Researcher: The target is the S23 ribosomal protein from Prevotellaceae: MNSMKAPIFSFEKLKVWQKARSFHREVFRLTTSFPYEQNYALIPQIRRAALSVPSNISEGAGRLGSKEFVHFISIAYGSLMETMNQLILADDMGYVPEEMMVKLRLDVAEIARMLTALKKKVECGANKGDLMDF

The starting nanobody, numbered sequentially along its chain, is: QVQLQESGGGLVQAGGSLRLSCAASGYDISVVWVGWYRQAPGKEREFVAAIFGPDWILYADSVKGRFTISRDNAKNTVYLQMNSLKPEDTAVYYCAAFRTPNGRGNYYWGQGTQVTVSS

Predicted complex (target, then binder):
Amino acid sequence: MNSMKAPIFSFEKLKVWQKARSFHREVFRLTTSFPYEQNYALIPQIRRAALSVPSNISEGAGRLGSKEFVHFISIAYGSLMETMNQLILADDMGYVPEEMMVKLRLDVAEIARMLTALKKKVECGANKGDLMDF
Amino acid sequence: QVQLQESGGGLVQAGGSLRLSCAASGYDISVVWVGWYRQAPGKEREFVAAIFGPDWILYADSVKGRFTISRDNAKNTVYLQMNSLKPEDTAVYYCAAFRTPNGRGNYYWGQGTQVTVSS
């Protein structure tokens, strides 16, 4: 096993992608506890928005140009805000434990700051190796 | 109907350990939020630790590194292992489950178990 190592892609090394991956898992699991009648309303919408966050980070990181990467970072940020909106609406309906809502708000705020920082770094022509802290 | 029953409280010297149990009946605790809360005399109830689904765990800052929450799905029971206990951990400890059975979520509380930590 040590002589054979599965490849990892550069986006997997981005801390913001790792946080977005974890955030998507948290949101997906939270929505499994929502009332059944939301299966055709709020549940699919939140799940789609949360999935789009890490998806757009990975797609942007796979592009060769920095302008394209910045574009996908901006789309990921928008999807994060859409997810935050839908979490607020779910909380208004009483679907979310108070402590979990606090944790989710902190996670969204952290990811938002990381996306903003990453965008600025890429706009300034950062080398790929310089992005591992983001 | 969810019923939660805490056990394992008692008197312990500072630095000691206790394990609290929260046995649930009427619902599968592996698919809901289950939390531990505590209330000291004259204080508001405060969050201690929670477990949700297979591996989502949250701790209050005041107990990180000392307390460990876990779940035994076969016994439908959540545990709180409390190590390095301090007098300020003295409180009634409550187990609670959060559910949304009819649209609006609510906490469903156990009766509480007293933990007293002497110096």

Modeller: All structures and effects here are computed predictions, not experimental measurements.

Researcher: Binder T100, in CDR3, hydrogen-bonds to the backbone of target S33 and rests against P35 and Y95. Would you expect T100I to loosen the binder's hold?

Modeller: No, the predicted hold tightens, and T100I is carried forward. Isoleucine gives up the hydrogen bond but still meets target P35 and Y95, whose rings probably favor a more hydrophobic neighbor.

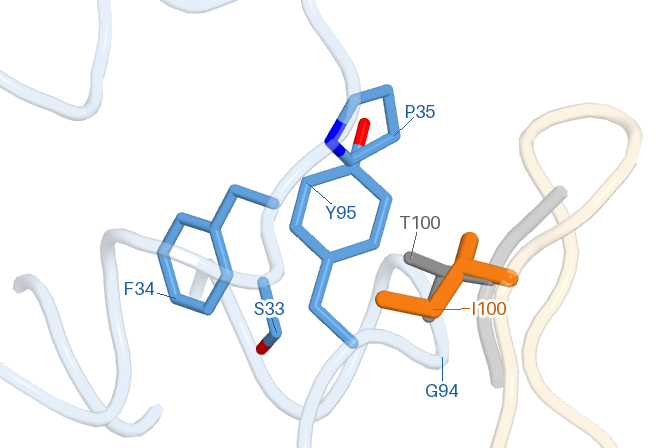
T100I beside target S33, F34, P35, G94 and Y95, with the old side chain gray, the new one orange and target residues blue. Only one of the repeated predictions is pictured each time, with dashes for its possible hydrogen bonds; the description keeps to bonds found in a majority of the models.

Researcher: Binder G103, in CDR3, grazes target P35, M93 and Y95. Imagine the best design so far with only G103P added. How would its affinity compare?

Modeller: Predicted affinity is far lower. Proline finds no lasting contact, binder G105 loses its hydrogen bond to target G94, and binder Y107 leaves target P97. Proline's restricted backbone may distort the loop.

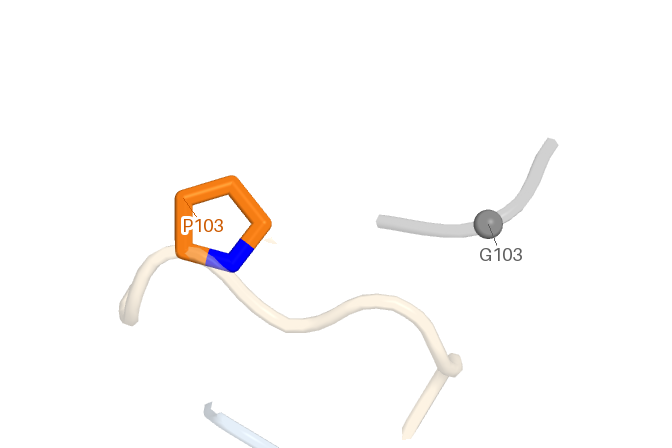
G103P, with the old binder overlaid on the new pose and no target residue near enough to draw.

Researcher: Binder W33, in CDR1, lies against target P97, E99 and M100, while binder V32 and N102 have no stable contacts. With V32E+W33Y+N102G, is binding tightened or loosened?

Modeller: Loosened, by the look of the prediction. Tyrosine keeps target P97 and M100 and hydrogen-bonds to E99, while the other new residues stay unengaged. Added negative charge near an acidic surface might hurt, but no replacement can be blamed individually.

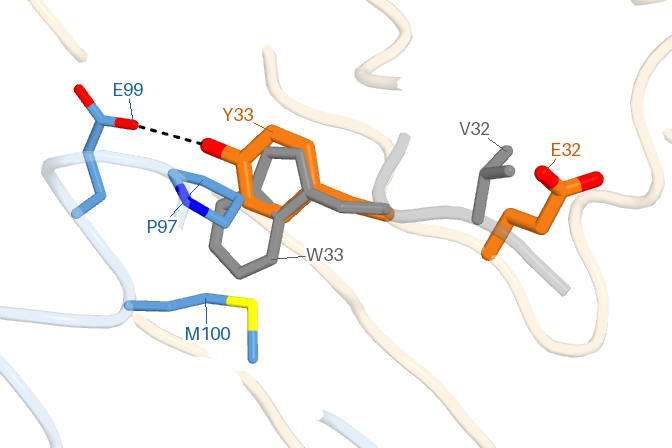
W33Y and V32E with target P97, E99 and M100.

Researcher: Binder W56, in CDR2, leans on target E26 and M100. Which direction does binding move with W56R?

Modeller: Sharply downward, in the prediction. Arginine forms salt bridges with target E26 and D107, but loses M100 and sits near the positive K103. The bridges apparently cannot repay that repulsion and the lost aromatic surface.

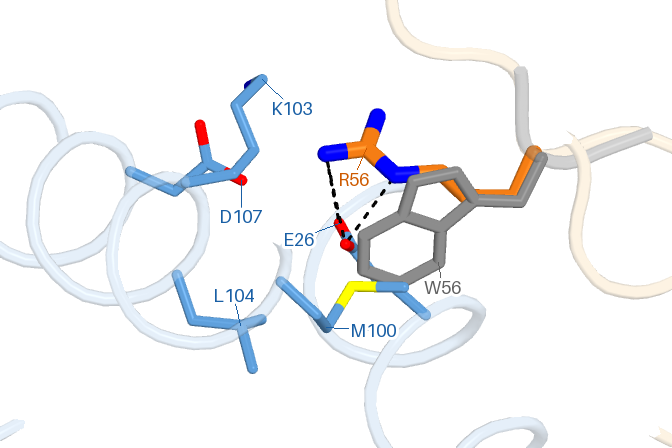
W56R with target E26, M100, K103, L104 and D107.

Researcher: Binder F98, in CDR3, covers target Y95, V96 and P97. Suppose I say F98L would impair recognition. True?

Modeller: True, predicted recognition is severely impaired. The mutant cannot be placed reliably on the target, so its contacts are unknown. Leucine may be too small to stand in for the flat ring along this loop.

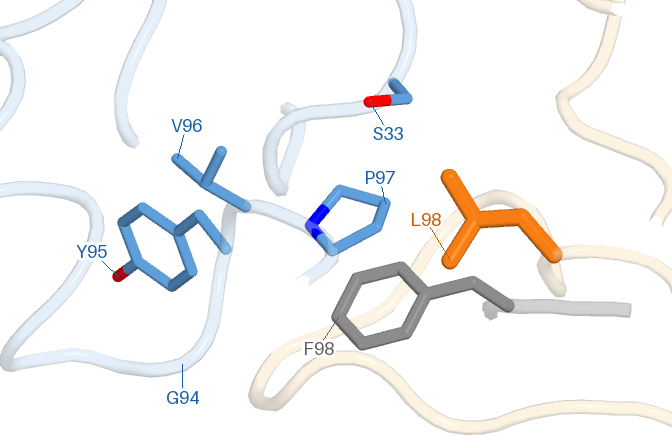
F98L with target S33, G94, Y95, V96 and P97.

Researcher: Binder F52, in CDR2, nestles against target R29, L30, S33 and M100. Would you expect F52I to loosen the hold?

Modeller: Yes, the modelled hold loosens greatly. Isoleucine retains target R29 and M100 but loses L30 and S33, suggesting that it underfills this space between helices.

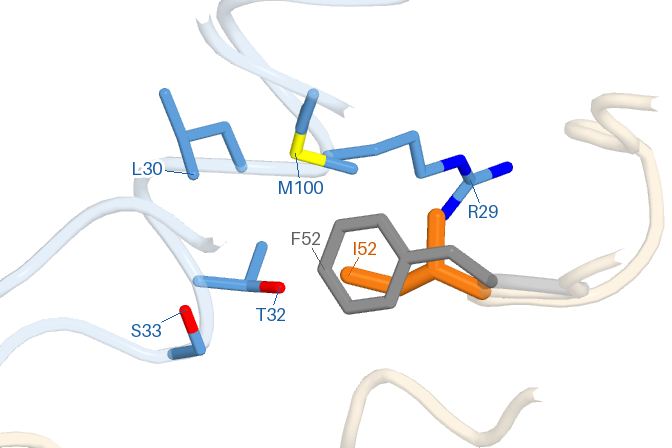
F52I with target R29, L30, T32, S33 and M100.

Researcher: Binder G105, in CDR3, shares a backbone-to-backbone hydrogen bond with target G94. Picture a mutant differing only by G105N. How would its affinity compare?

Modeller: Computed affinity is far lower than for the best design so far. The hydrogen bond disappears and asparagine gains nothing stable in return. The close backbone approach probably depends on glycine's small size or flexibility.

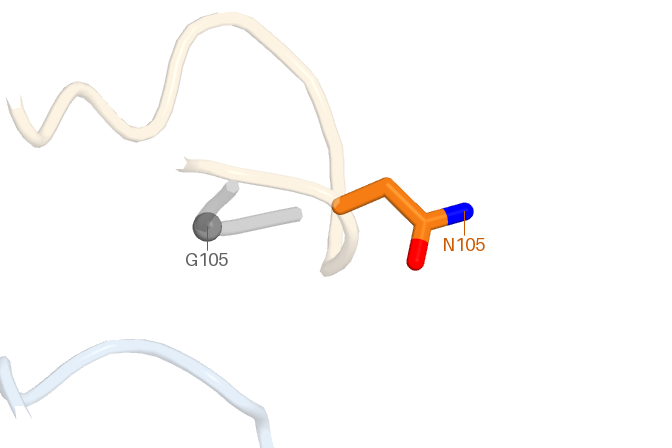
G105N, with the old binder overlaid on the new pose and no target residue near enough to draw.

Researcher: Binder P54, in CDR2, touches target R29. With P54D, is binding tightened or loosened?

Modeller: Seemingly neither, in the prediction, so proline stays. Aspartate makes no persistent contact, even with the oppositely charged target R29. The proline contact probably contributes little.

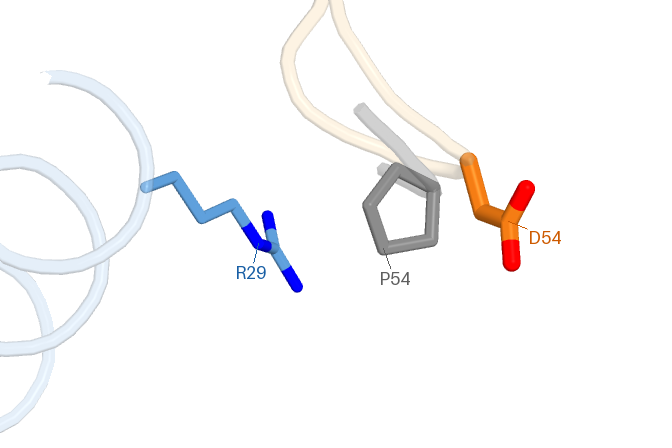
P54D with target R29.

Researcher: Back at binder G105, bonded to the backbone of target G94, which direction does binding move with G105D?

Modeller: Steeply downward, as modelled, and no dependable bound arrangement emerges. As with asparagine, a side chain here may prevent the backbones from meeting.

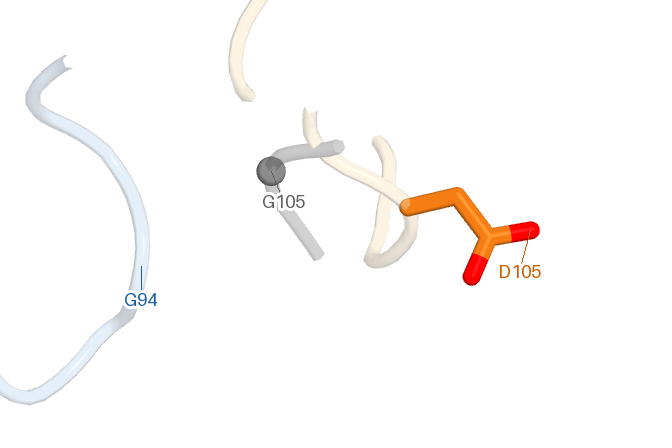
G105D overlaid on the earlier design's pose, with target G94.

Researcher: Binder W33 contacts target P97, E99 and M100. Suppose I say W33F would impair recognition. True?

Modeller: Not true; predicted recognition improves, and W33F joins T100I in the best design so far. Phenylalanine keeps the same partners, and binder R104 now touches target G94. The smaller nonpolar ring may let the binder settle more comfortably.

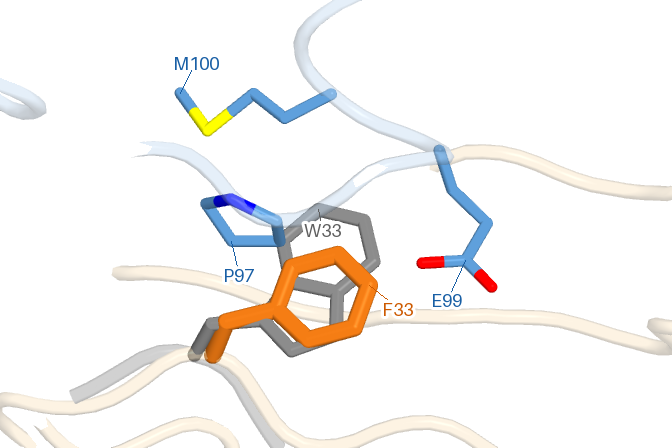
W33F with target P97, E99 and M100.

Researcher: Binder V31 in CDR1, and R99 and P101 in CDR3, have no lasting target contacts. Would you expect V31G+R99I+P101L to loosen the hold?

Modeller: No, the computed hold tightens, and all three are carried forward. None of the new residues engages the target consistently, and binder W56 loses contact with target K103. The contacts do not explain the gain, and no single replacement can take the credit.

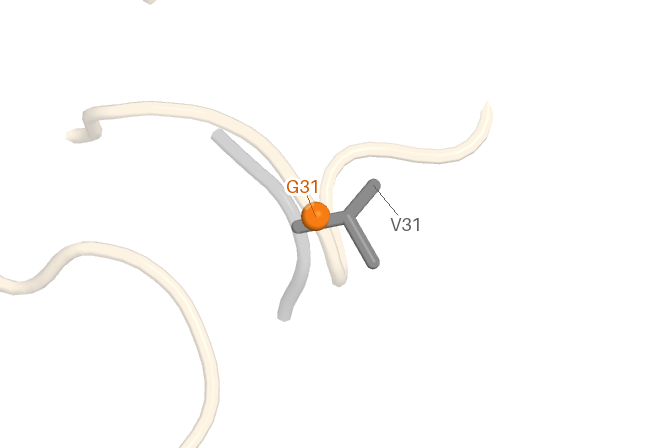
V31G, with no target residue near enough to draw.

Researcher: Binder G31 has no regular target partner. Imagine adding only G31I to the best design so far. How would affinity compare?

Modeller: Predicted affinity is comparable, so glycine stays. Isoleucine also finds no partner, which may be why size matters little here.

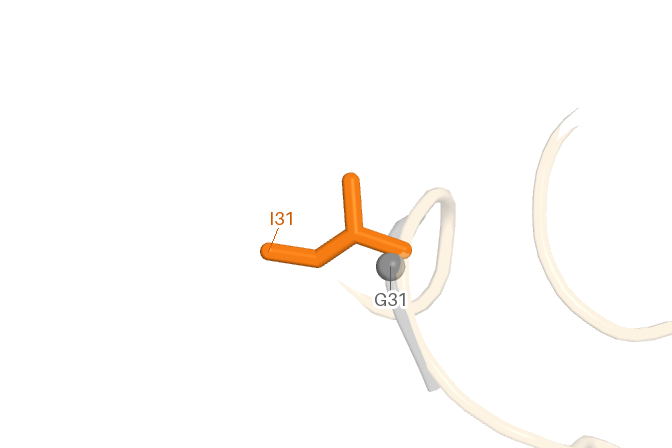
G31I, with no target residue near enough to draw.

Researcher: Neighboring binder V32 also lacks a stable contact. With V32A, is binding tightened or loosened?

Modeller: Seemingly neither, as modelled, and valine is retained. Alanine stays unengaged too, so the trimming probably removes nothing the interface uses.

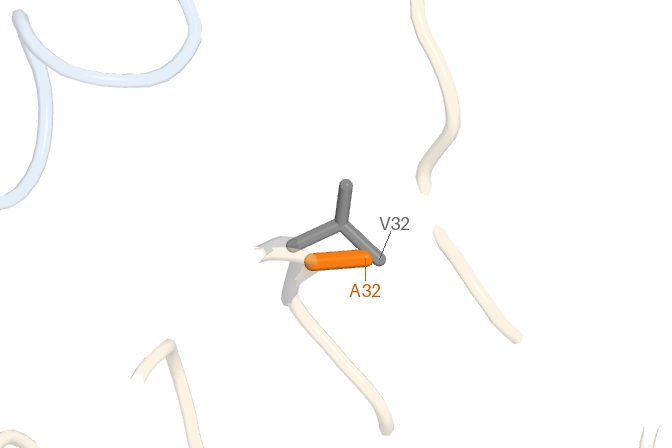
V32A, with no target residue near enough to draw.

Researcher: Binder L58, in CDR2, rests against target K103. Which direction does binding move with L58I?

Modeller: Downward, in the prediction. Isoleucine still meets target K103, and binder F33 gains contact with target M100, but binder W56 loses its hydrogen bond to target E26. Branching nearer the backbone may nudge that tryptophan out of position.

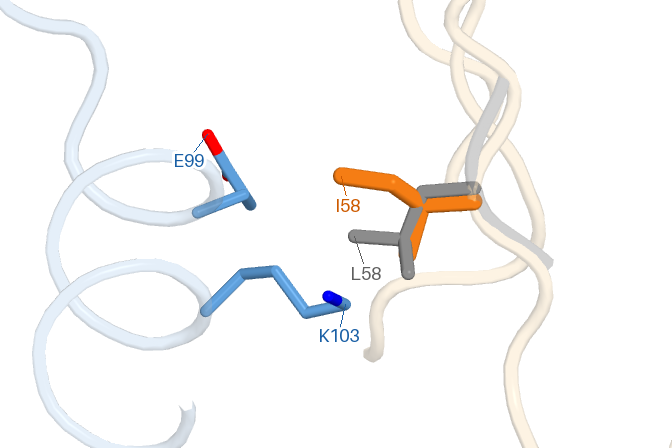
L58I with target E99 and K103.

Researcher: Binder F52 contacts target R29, L30, S33 and M100. Binder W56 hydrogen-bonds to target E26 and lies against it, R29 and M100, while binder I100 meets target P35 and Y95. Suppose I say F52L+W56N+I100V would impair recognition. True?

Modeller: True, predicted recognition is impaired. Leucine keeps only target R29 and L30. Asparagine touches target E26 and hydrogen-bonds to R29, and valine retains P35 and Y95. Losing both aromatic rings from target M100 is a plausible cause, though the replacements are not separated here.

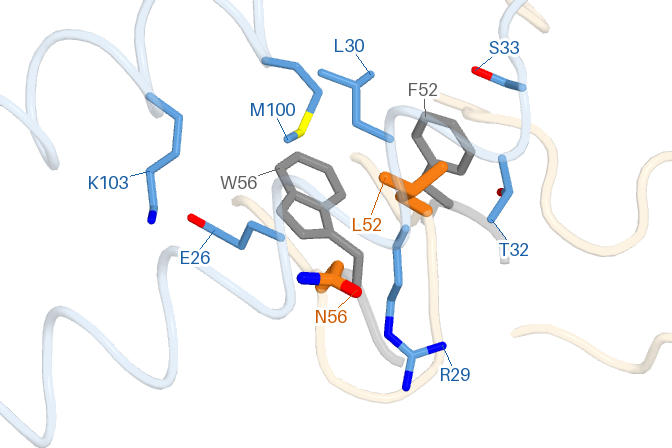
F52L and W56N with target E26, R29, L30, T32, S33, M100 and K103.

Researcher: Binder I100 meets target P35 and Y95, and binder G103 brushes target M93 and Y95. Binder Y107, also in CDR3, lies on target P97 and hydrogen-bonds to E99 and the E98 backbone. Would you expect I100E+G103W+Y107N to loosen the hold?

Modeller: Yes, the predicted hold loosens greatly, leaving no trustworthy placement from which to read contacts. Charge on a hydrophobic patch, bulk in place of glycine and the loss of tyrosine could each contribute.

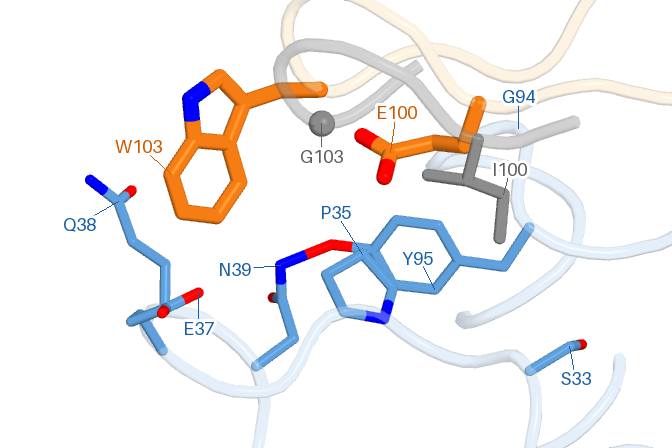
I100E and G103W with target S33, P35, E37, Q38, N39, G94 and Y95.

Researcher: Which design ranks best overall?

Modeller: The mutant carrying V31G+W33F+R99I+T100I+P101L, predicted to bind far better than the start: QVQLQESGGGLVQAGGSLRLSCAASGYDISGVFVGWYRQAPGKEREFVAAIFGPDWILYADSVKGRFTISRDNAKNTVYLQMNSLKPEDTAVYYCAAFIILNGRGNYYWGQGTQVTVSS

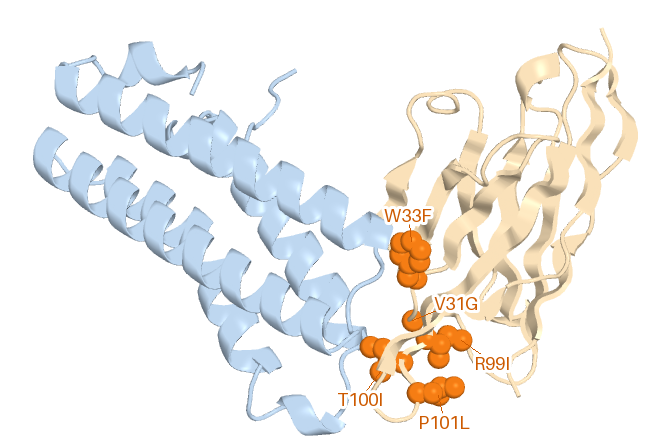
The whole final complex, with the target pale blue, the binder pale orange and side chains that differ from the start as orange spheres.

Researcher: What does this target want from a binder?

Modeller: The predictions favor aromatic rings at the center: binder F98 along target Y95 to P97, binder F52 against target R29, L30, S33 and M100, and binder W56 by target E26 and M100. They prefer phenylalanine to tryptophan at binder position 33, isoleucine to threonine at 100, and leucine to isoleucine at 58. They also favor glycine at binder positions 103 and 105, probably to preserve the backbone bond to target G94.

Around that center, binder Y37 and Y107 hydrogen-bond to target E99, and binder D55 pairs with target R29, although no mutant isolates their worth. Binder positions 31, 32 and 54 tolerate the single replacements tried. The predictions argue against swapping the central rings for aliphatic or charged side chains, even where salt bridges form, and against stiffening or crowding CDR3 at those glycines.